Biochemist: The target is a DsbA family oxidoreductase from Eubacteriales.

Target sequence: MMKLEIYFDYLCEYCEMGWRHWRELLPGYPLITPVWRPCEAHPRASEPYYGRHSDLAIQGMLLLQEQGGDVAAYNDLIFQAAWHGGKNIEDPALLAHYGAMCGVSEPVFYEAVRGGRYQAALEAANHHAWGRLGVPAVPSYLAENGRRLDARLGIGVPKAQFKQFLEELSRTNGT

Starting minibinder: MSTEERYREVLETAFEQDLDDEQVRAALEANGLTAAIDDAVDQIRMLAQVLRDNGITELDPDSPGAQEFFRYFAAQQ

Structural biologist: All the structures and binding effects here are computed, not measured in a laboratory.

Biochemist: If we make Y72L in the binder's helix 4, do we lose predicted affinity?

Structural biologist: The starting design has no reliable placement on the target, so Y72 has no contacts to assign. Yes, predicted affinity falls. The leucine variant cannot be placed either, leaving the drop unexplained. The starting design remains our baseline.

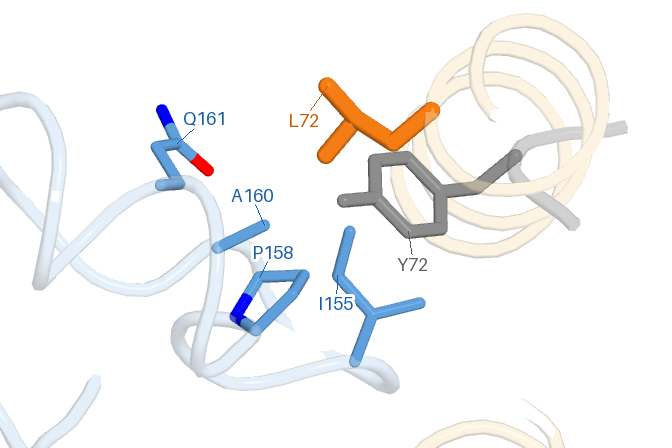
Y72L near target I155, P158, A160 and Q161, with the old side chain gray, the new one orange and target residues blue. Here and below, any dashes link polar atoms that lie close in one sampled model; the text counts only contacts that most of the models share.

Biochemist: Would G65A, also in helix 4, strengthen the modelled grip?

Structural biologist: G65 likewise has no trustworthy contacts. Yes, predicted binding strengthens, and this becomes the baseline. The binder now settles into a pose, with A65 grazing target L153 and G154. Contact that light suggests alanine may help mostly by steadying the helix.

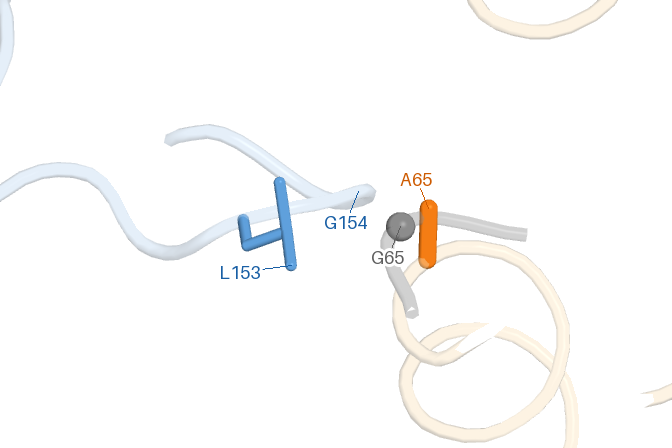
G65A with target L153 and G154.

Biochemist: D53, in helix 3, lies near the like charge of target E13. What does D53N do to binding?

Structural biologist: Nothing notable; predicted binding holds steady. N53 trades the repulsion for a hydrogen bond to E13, but apparently that matters little. We keep D53.

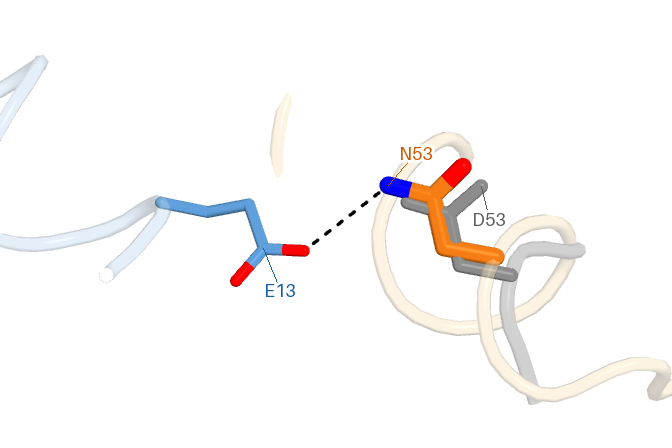
D53N with target E13.

Biochemist: E68, in helix 4, forms a salt bridge with target R152 and rests against I155. Is E68P expected to keep, gain or lose binding?

Structural biologist: It is likely to lose a great deal, and no dependable pose remains. Proline removes the charge and may also distort the helix. E68 stays.

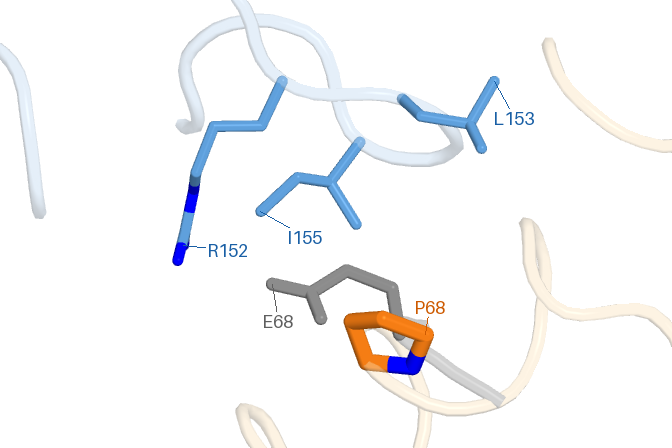
E68P, with the designs superimposed, beside target R152, L153 and I155.

Biochemist: M46, in helix 3, leans on target E13 and Y14. Suppose someone swaps in M46Y. Is that an upgrade?

Structural biologist: No, a large predicted downgrade, and the binder's placement becomes uncertain. A bulky, rigid ring probably cannot fit where flexible methionine does. We retain M46.

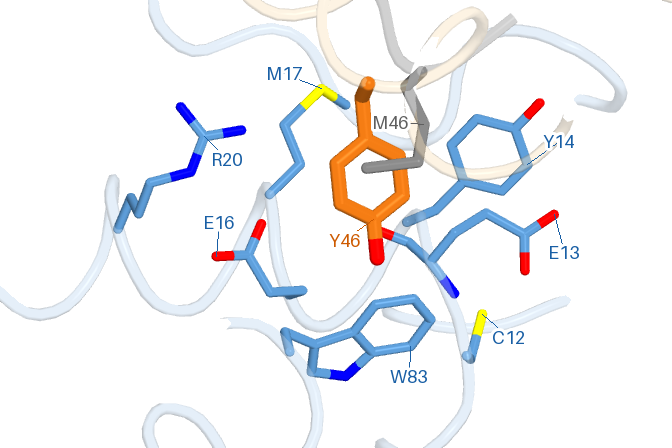
M46Y with target E13, Y14, M17 and their neighbours.

Biochemist: Q43, in helix 3, touches target M17 and I155 and hydrogen-bonds to the I155 backbone. Does Q43D hold on more tightly?

Structural biologist: Seemingly not; its modelled grip loosens sharply, with no convincing pose. Aspartate puts a charge among nonpolar side chains and cannot donate a hydrogen bond, either of which could be responsible. The baseline stands.

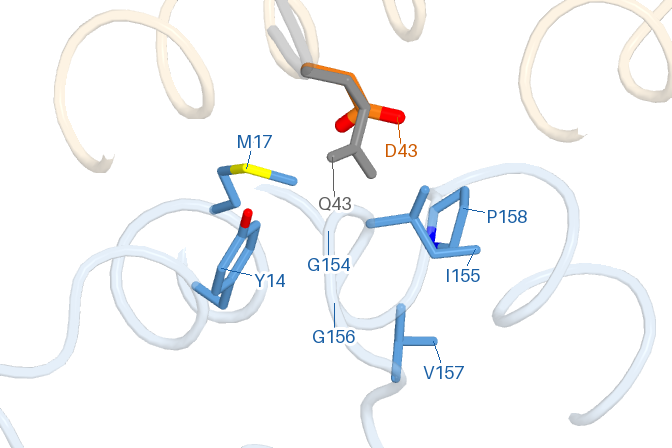
Q43D, with the designs superimposed, beside target M17, I155 and P158.

Biochemist: D42, in helix 3, has a salt bridge with target R20. If we make D42E, do we lose affinity?

Structural biologist: No, we gain a lot in the prediction, and carry E42 forward. It keeps the bridge, lies against target M17 and H21, and hydrogen-bonds to H21. The extra methylene seems to supply the reach. Elsewhere, binder Q43 picks up target P158, while binder D39 loses its packing and backbone hydrogen bond with target K159.

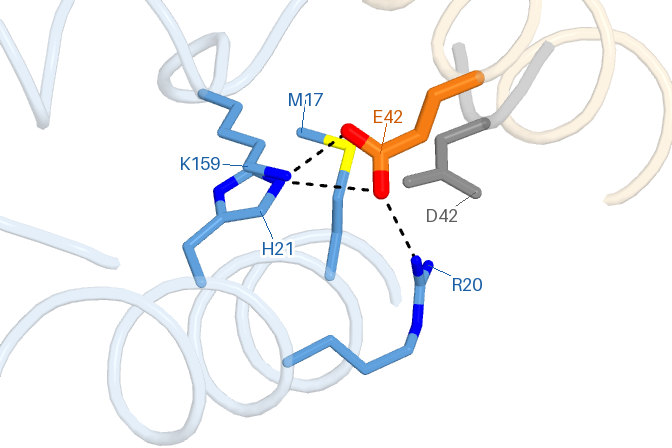
D42E with target M17, R20, H21 and K159.

Biochemist: Binder E68 still pairs with target R152 and touches I155. Would E68D strengthen the grip?

Structural biologist: No, it greatly weakens the predicted grip. D68 preserves the salt bridge but loses the contact with I155, so charge alone appears insufficient. The baseline keeps glutamate.

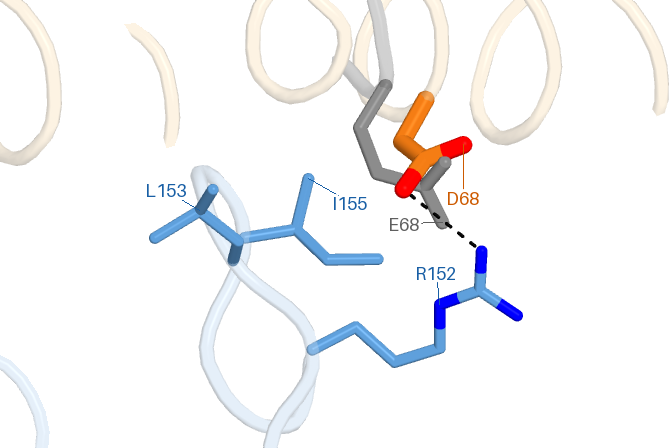
E68D with target R152, L153 and I155.

Biochemist: What does E68V do to binding, replacing that same glutamate against target R152 and I155?

Structural biologist: It weakens predicted binding severely, and the model cannot settle on a pose. Valine is nonpolar but short and uncharged, so it probably replaces neither the reach nor the salt bridge. We leave it out.

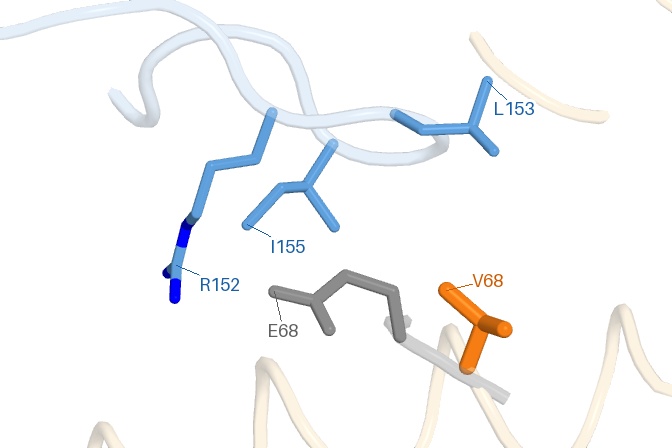
E68V, with the designs superimposed, beside target R152, L153 and I155.

Biochemist: Binder Q43 now contacts target M17, I155 and P158 and hydrogen-bonds to the I155 backbone. Should we expect Q43N to keep, gain or lose binding?

Structural biologist: It is likely to gain substantially, and it joins the baseline. N43 keeps the hydrogen bond but sheds the packing, while binder D39 comes to rest on P158. The contacts don't fully explain the gain, though a shorter amide may seat the helix better. Aspartate is similar in size, so its poor showing on an earlier baseline suggests the neutral amide matters.

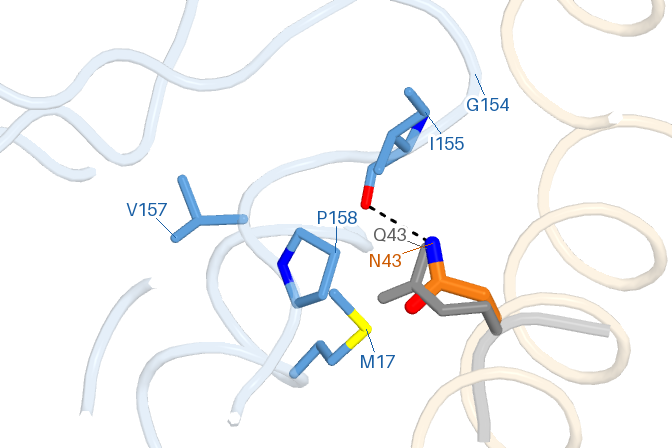
Q43N with target M17, I155 and P158.

Biochemist: Binder D53 now presses against target E13, still charge against like charge. Would swapping in D53N be an upgrade at this step?

Structural biologist: No, more of a wash in the prediction. N53 again hydrogen-bonds to E13, yet this position seems indifferent to acid or amide. D53 remains.

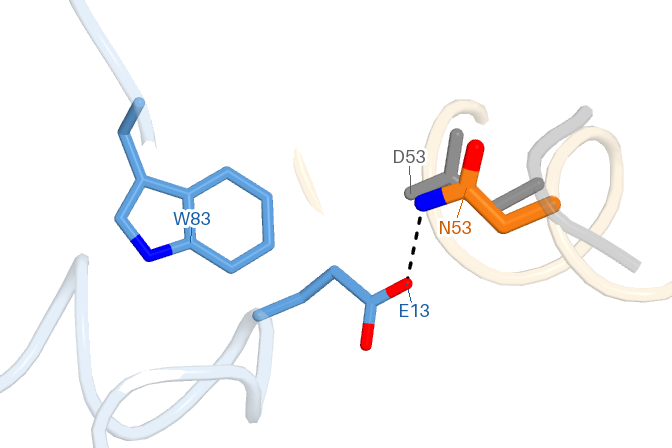
D53N with target E13 and W83.

Biochemist: Binder E68 now lies against target L153 while bridging to R152. Does the E68I variant hold on more tightly?

Structural biologist: Seemingly not; its computed grip is far looser, and its position is unresolved. Isoleucine offers more nonpolar surface than valine but no partner for R152. Together, the mutations here suggest that both length and negative charge are needed, so E68 stays.

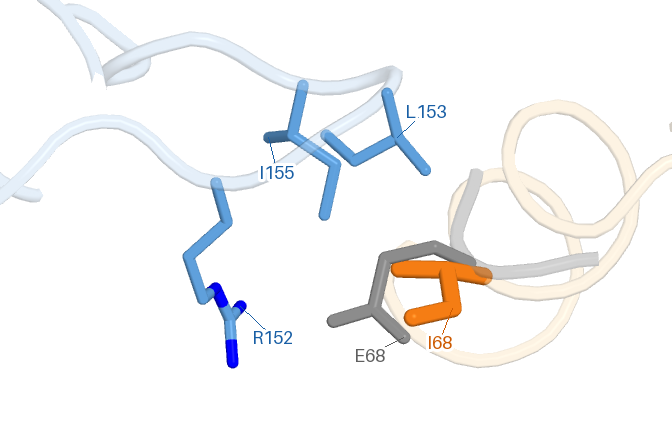
E68I, with the designs superimposed, beside target R152, L153 and I155.

Biochemist: D39, in helix 3, sits on target P158 and hydrogen-bonds to the A160 backbone. If we make D39I, do we lose affinity?

Structural biologist: Yes, predicted affinity falls steeply, and no credible pose emerges. Isoleucine's side chain cannot accept that hydrogen bond, which may anchor this part of the helix. We keep D39.

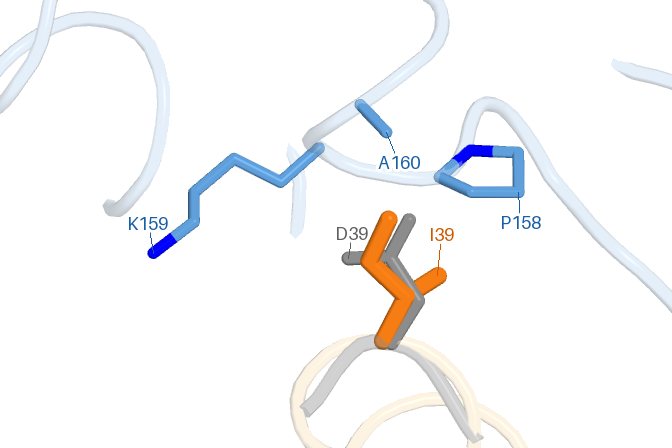
D39I with target P158, K159 and A160.

Biochemist: L47, in helix 3, only brushes target Y14 and G154. Would L47K strengthen the grip?

Structural biologist: No, the modelled grip is much weaker. K47 forms a salt bridge with target E13, but with the binder in a different pose. Leucine may support the original arrangement in a way a charged residue cannot. The baseline is unchanged.

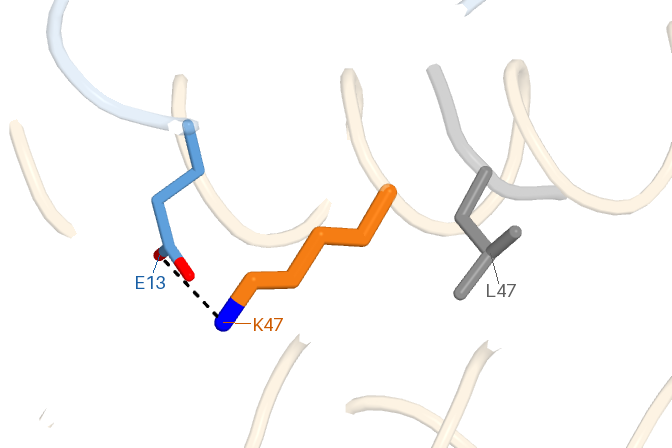
L47K, with the designs superimposed, beside target E13.

Biochemist: A65, in helix 4, now nestles against target L153. What does A65M do to binding?

Structural biologist: Nothing notable; predicted binding is about the same. M65 contacts target L153 and G154, and binder D39 regains a hydrogen bond to the target's K159 backbone. There seems to be room for methionine but no benefit, so A65 stays.

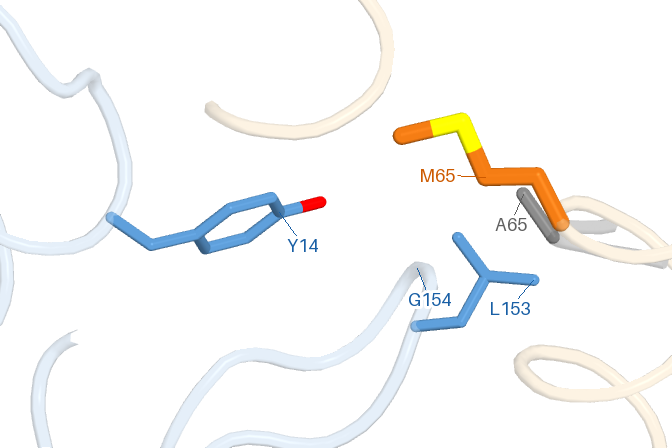
A65M with target Y14, L153 and G154.

Biochemist: Which design is best overall?

Structural biologist: The one carrying G65A, D42E and Q43N. It is predicted to bind far better than the start, with a confidently modelled interface.

Final sequence: MSTEERYREVLETAFEQDLDDEQVRAALEANGLTAAIDDAVENIRMLAQVLRDNGITELDPDSPAAQEFFRYFAAQQ

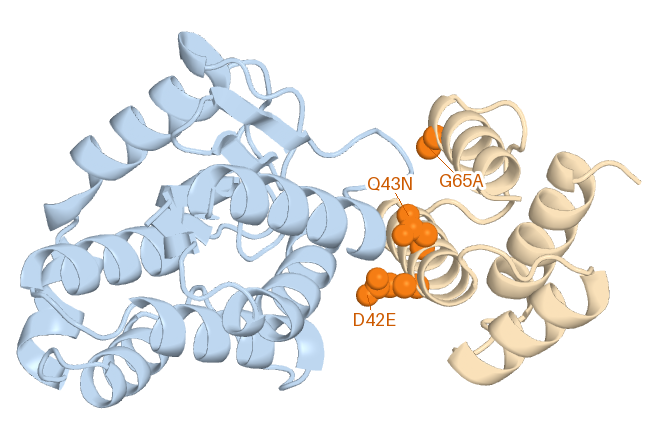
The whole final complex, with the target pale blue, the binder pale orange and side chains that differ from the start as orange spheres.

Biochemist: What does this target want from a binder?

Structural biologist: On binder helix 3, the predictions favor aspartate at 39 for the target's A160 backbone, glutamate at 42 to reach R20 and H21, and a short neutral amide at 43 for the I155 backbone. Flexible M46 covers target E13, Y14 and M17, with binder V50 also on E13 and Y14. Position 53 takes aspartate or asparagine.

On helix 4, they favor alanine or methionine at 65 against target L153, and glutamate at 68 for both the R152 salt bridge and nearby packing. Binder Y72 rests on target I155 and P158, although leucine was only compared before there was a reliable pose.

They argue against isoleucine at 39, aspartate at 43, tyrosine at 46, lysine at 47, glycine at 65, and shortening or removing the acidic side chain at 68.